Researcher: How does a nanobody hold on to a patch of strands and loops where greasy side chains lie among charged ones? The target is the Obg domain of the GTPase Obg from Picosynechococcus sp.

Target sequence: MQFIDHAEIEVIAGKGGDGIVAFRREKYVPAGGPAGGNGGWGGSVIFRAEENLQTLLDFRYARTFKAQDGERGGPNNCTGASGEDLIVDVPCGTVIYDRETDEEIGDLVFHGQIFCVAKGGKGGLGNKHFLSNKNRAPEYALPGLEGEIKQLRLELKLL

Starting nanobody: EVQLVESGGGVVQPGGSLRLSCAASGFTLRYYTMYWYRQAAGIERELIASIDILGRTDYVDSVKGRFTISRDNSENTMYLQMNSLRAEDTGLYYCAAKTSRNGILREYWGQGTLVTVSS

Modeller: It has to cover the nonpolar surface while accommodating the polar groups nearby. All structures and changes in binding here are computed, not measured. Mutations are always in the binder, numbered sequentially rather than by an antibody scheme, and each round builds on, and is compared with, the best design so far.

Researcher: Say whether I53N raises predicted binding.

Modeller: It doesn't; it lowers it. In CDR2, I53 rests against the target's I46 and I87. The variant has no reliable pose, but a polar amide probably suits that hydrophobic pair poorly.

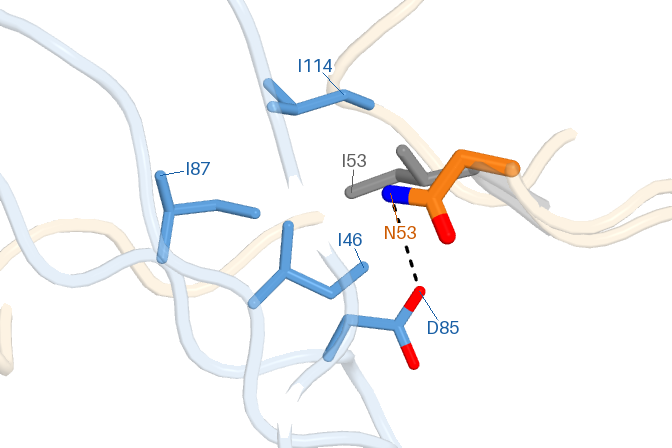
I53N, with the old side chain gray, the new one orange, and target I46, D85, I87 and I114 blue. The close-ups each come from a single predicted structure, whose polar contacts are dashed; only those that persist from model to model count as bonds in the text.

Researcher: How does K98H/N102L affect the thermodynamic favourability of binding?

Modeller: It is predicted to go down sharply. In CDR3, K98 lies against target E84, while N102 pairs backbones with target I87 and hydrogen-bonds to both the side chain and backbone of target D89. Leucine lacks the amide's bonding groups, but the variant cannot be placed confidently, and neither mutation can be blamed alone.

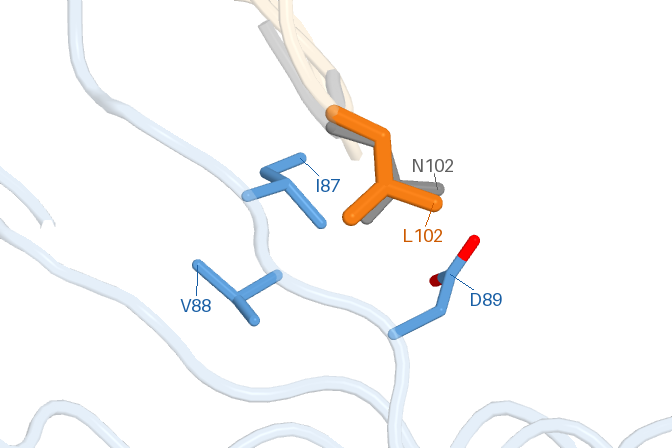
N102L with target I87, V88 and D89.

Researcher: Quick sanity check on G103I: gain, loss, or wash?

Modeller: A predicted loss. G103 in CDR3 only grazes target L86, and the variant's pose is uncertain, so the contacts don't explain it.

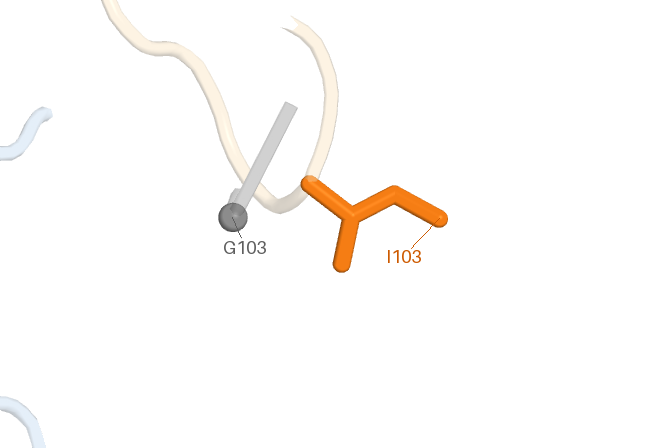
G103I, with no target residue near enough to draw.

Researcher: Is the S100D variant likely to gain or lose affinity?

Modeller: It is predicted to gain a great deal, and becomes the best design so far. Either residue at this CDR3 position sits against target L86 and makes a backbone hydrogen bond with target I87. Elsewhere, binder Y35 gains a hydrogen bond to target E84, and binder D58 leaves target W41. The interface may settle differently, though the unchanged local contacts don't account for so large a gain.

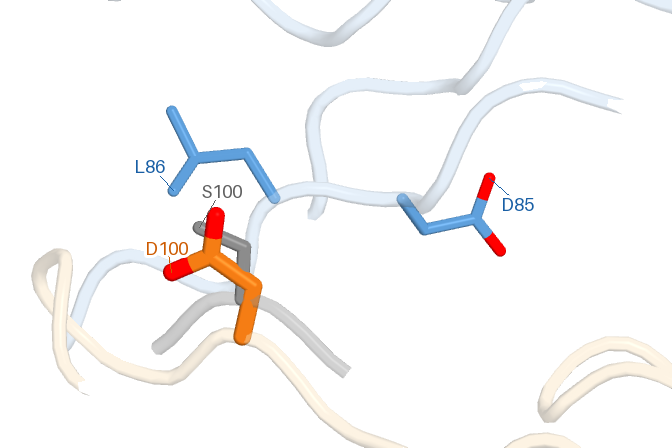
S100D with target D85 and L86.

Researcher: Does N102G raise binding?

Modeller: It doesn't; predicted binding falls steeply. Glycine keeps the backbone bond to target I87 but loses the hydrogen bonds and packing with target D89. That suggests the asparagine's hold on D89 matters, although glycine may also loosen the loop.

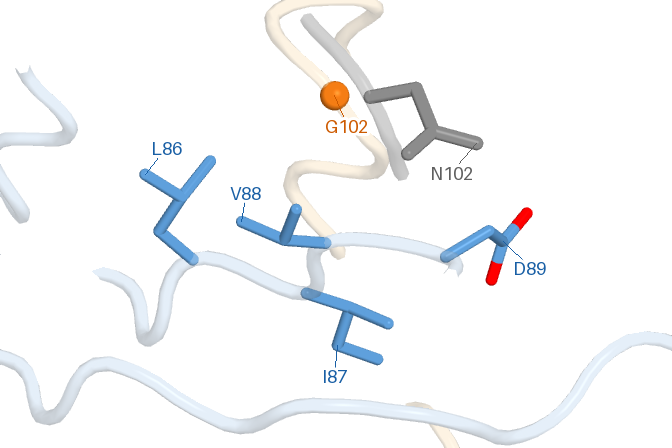
N102G with target L86, I87, V88 and D89.

Researcher: What does R56M/D100F do to the favourability of binding?

Modeller: It goes far down in the prediction. R56 in CDR2 leans on target W41, whereas methionine merely brushes target K119. F100 retains the contacts with target L86 and I87, and binder L54 picks up target I114. Losing the W41 contact or the aspartate could be responsible; this pair doesn't separate them.

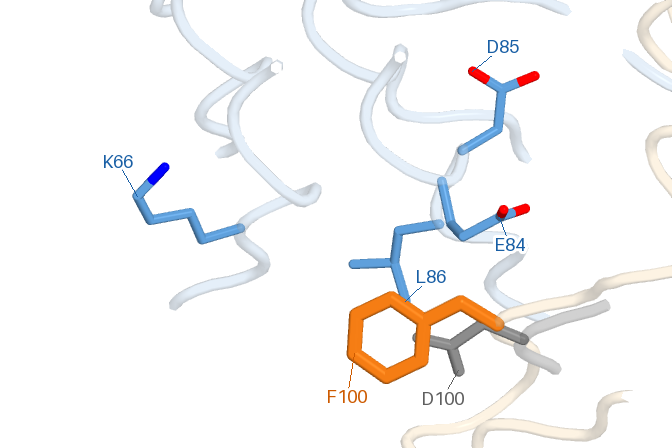
D100F with target K66, E84, D85 and L86.

Researcher: R30G: gain, loss, or wash?

Modeller: A wash, as modelled, so R30 stays. This CDR1 arginine hydrogen-bonds to the backbone of target G112, and glycine makes no lasting contact. That bond appears dispensable.

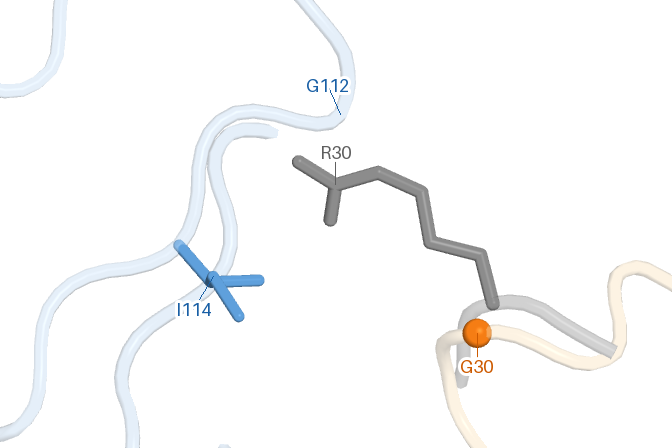
R30G with target G112 and I114.

Researcher: Assess whether Y31A/N102Y is likely to gain or lose affinity.

Modeller: It is expected to lose a lot. Y31 in CDR1 covers target R48, G112 and I114 and bonds to the G112 backbone. No dependable pose emerges, but alanine presumably gives up that coverage, while a bulky tyrosine at binder position 102 may disrupt the bonds to target D89. Either could contribute.

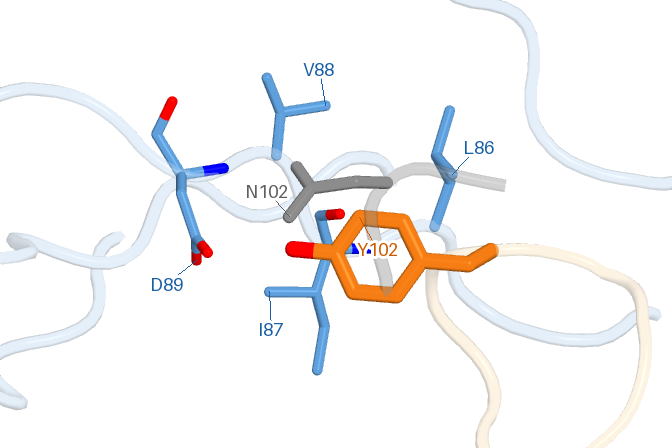
N102Y, laid onto the earlier design's pose, with target L86, I87, V88 and D89.

Researcher: Say whether Y35R/G103H raises predicted binding.

Modeller: It does, and both mutations join S100D in the best design so far. At position 35 in CDR1, a hydrogen bond to target E84 becomes a salt bridge, pairing a positive side chain with the carboxylate. H103 also settles against target L86, which glycine hardly reaches. This round alone can't divide the credit.

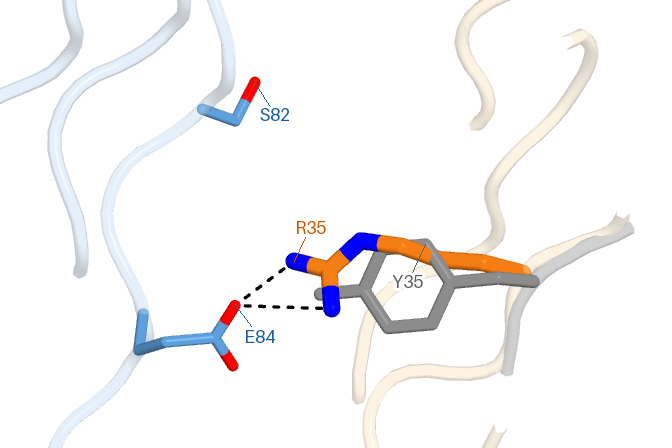
Y35R with target S82 and E84.

Researcher: How is the favourability of binding affected by R30D/D52K?

Modeller: It is essentially unaffected in the prediction, and neither is kept. In CDR2, D52 sits near the similarly negative target D85; lysine instead forms a salt bridge there and bonds to the backbone of target G83. Binder R30 only skims target G112 in this design, and D30 has no stable contact. The new bonds bring no net benefit, perhaps because desolvating lysine is costly or D30 offsets them.

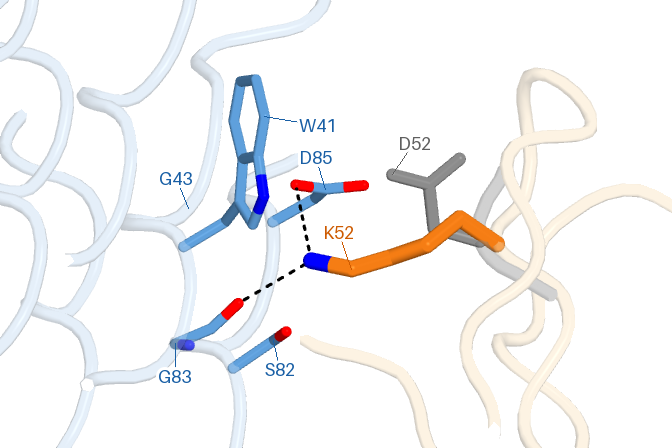
D52K with target W41, G43, S82, G83 and D85.

Researcher: Quick check on R35Y: gain, loss, or wash?

Modeller: A large predicted loss, so R35 stays. The salt bridge to target E84 reverts to a hydrogen bond. Because binder H103 is still present, this isolates the arginine and suggests that its charge pairing drives the gain from Y35R/G103H.

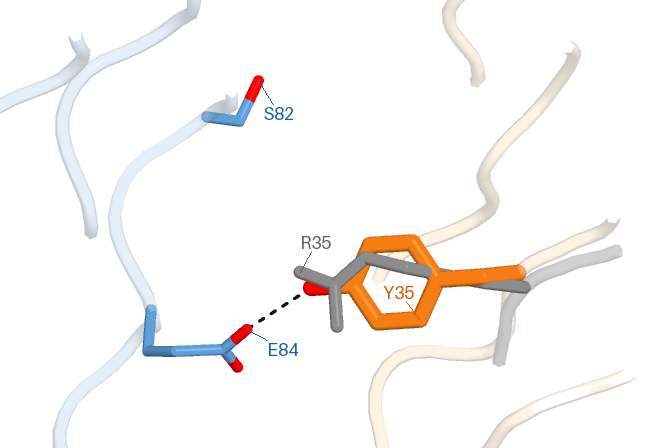
R35Y with target S82 and E84.

Researcher: Is D52A likely to gain or lose affinity?

Modeller: It is predicted to gain, and is carried into the best design so far. Alanine makes only glancing contact with target D85, so the benefit probably comes from removing repulsion between carboxylates. Lysine removes that too, but it is bulkier, charged and accompanied by R30D, any of which might mask the relief.

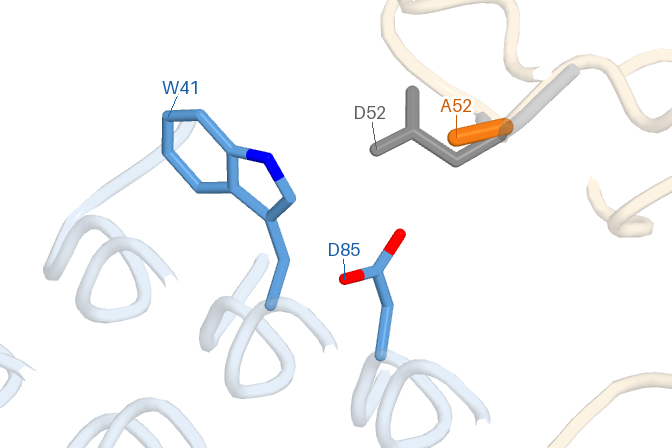
D52A with target W41 and D85.

Researcher: Does Y31L/H103Y raise binding?

Modeller: It doesn't; predicted binding is flat, and neither is adopted. L31 keeps target R48 and reaches I87, but gives up G112 and I114. Y103 keeps target L86 and adds F65 and a bond to the K66 backbone, while binder R30 regains its bond to target G112. The gains and losses may cancel.

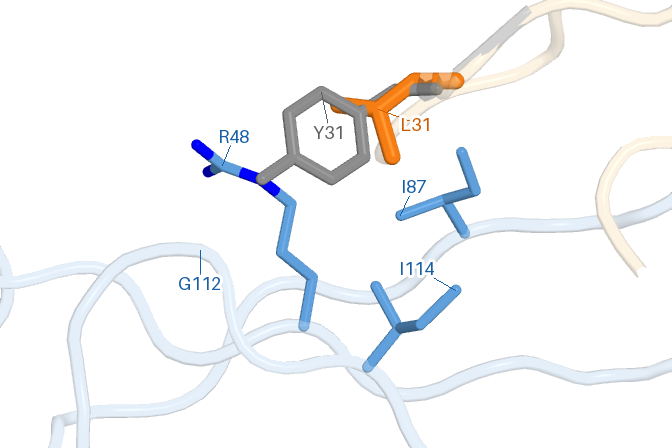
Y31L with target R48, I87, G112 and I114.

Researcher: How does R101E affect the favourability of binding?

Modeller: It is computed to stay about level, so R101 remains. This CDR3 arginine forms salt bridges with target E50 and D89, but lies against the positive target R48. Glutamate bridges to R48 instead, and both touch target I87. With both charges on offer, the target seems to accommodate either sign.

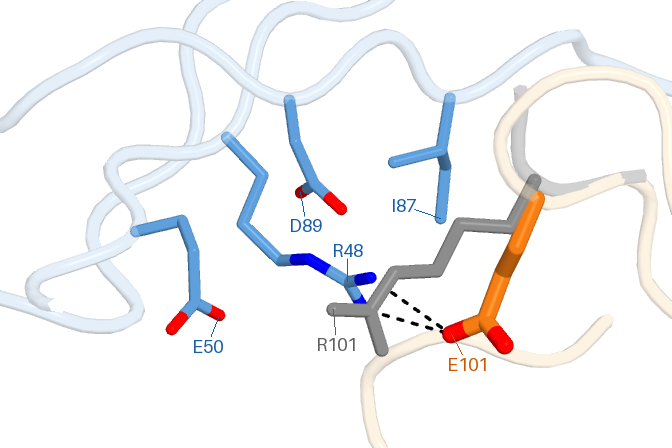
R101E with target R48, E50, I87 and D89.

Researcher: Y31H: gain, loss, or wash?

Modeller: A predicted wash, leaving Y31 in place. Histidine preserves the packing with target R48 and G112 and the bond to the G112 backbone. It trades target I114 for a hydrogen bond to R48, apparently an even exchange.

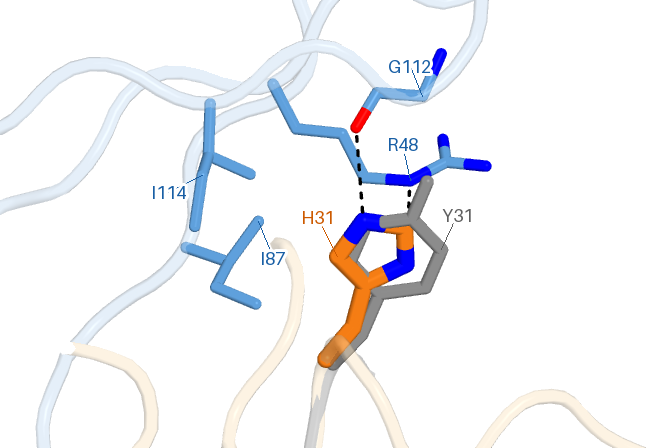
Y31H with target R48, I87, G112 and I114.

Researcher: Assess whether R101S is likely to gain or lose affinity.

Modeller: Likely neither; predicted affinity holds, and R101 is retained. Serine gives up the packing and the salt bridges to target E50 and D89, but replaces the repulsion with target R48 by a hydrogen bond. The arginine's contacts seem to bring little net benefit.

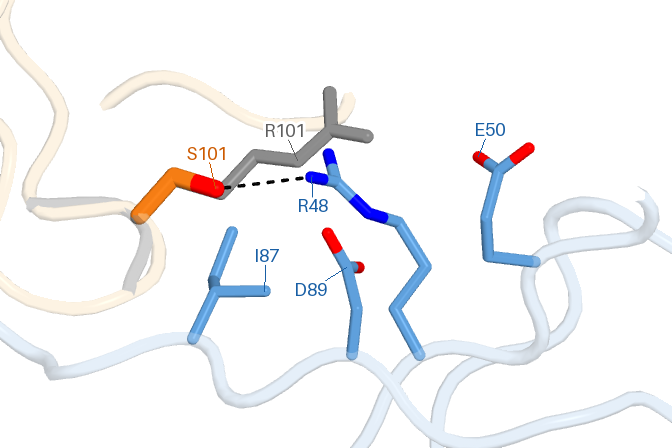
R101S with target R48, E50, I87 and D89.

Researcher: Which design comes out best overall?

Modeller: The one carrying Y35R/D52A/S100D/G103H. It has a confidently modelled interface and is predicted to bind far better than the starting nanobody.

Final sequence: EVQLVESGGGVVQPGGSLRLSCAASGFTLRYYTMRWYRQAAGIERELIASIAILGRTDYVDSVKGRFTISRDNSENTMYLQMNSLRAEDTGLYYCAAKTDRNHILREYWGQGTLVTVSS

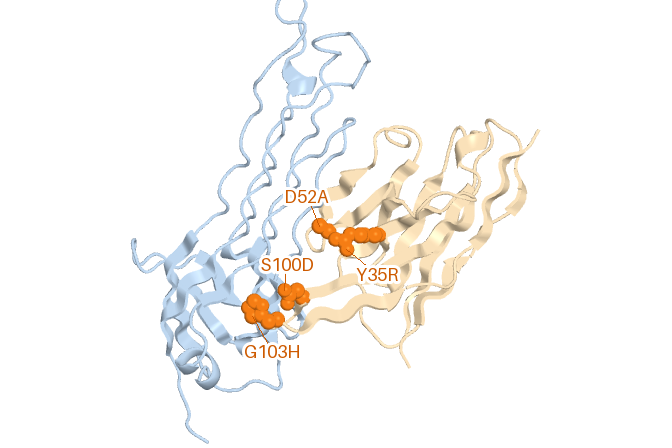
The final complex, with the target pale blue, the binder pale orange, and side chains that differ from the start as orange spheres.

Researcher: What does this target want from a binder?

Modeller: The predictions favour a CDR3 that pairs its backbone with target I87, with aspartate at binder position 100 and asparagine at 102 to hydrogen-bond with target D89. Facing the acidic target E84 and D85, they favour arginine at 35 and a small, neutral alanine at 52. They also prefer hydrophobic I53 against target I46 and I87. Binder L54 on target I46 and C116, and binder D61 paired with target K128, add contacts whose importance is untested.

There is more freedom at binder positions 30 and 101, and 31 accepts histidine, or leucine alongside H103Y. The predictions argue against asparagine at 53, an acid at 52, tyrosine in place of R35, isoleucine at 103, and replacing N102. Binder K98 and R56 change only within losing pairs, so keeping them is the cautious choice.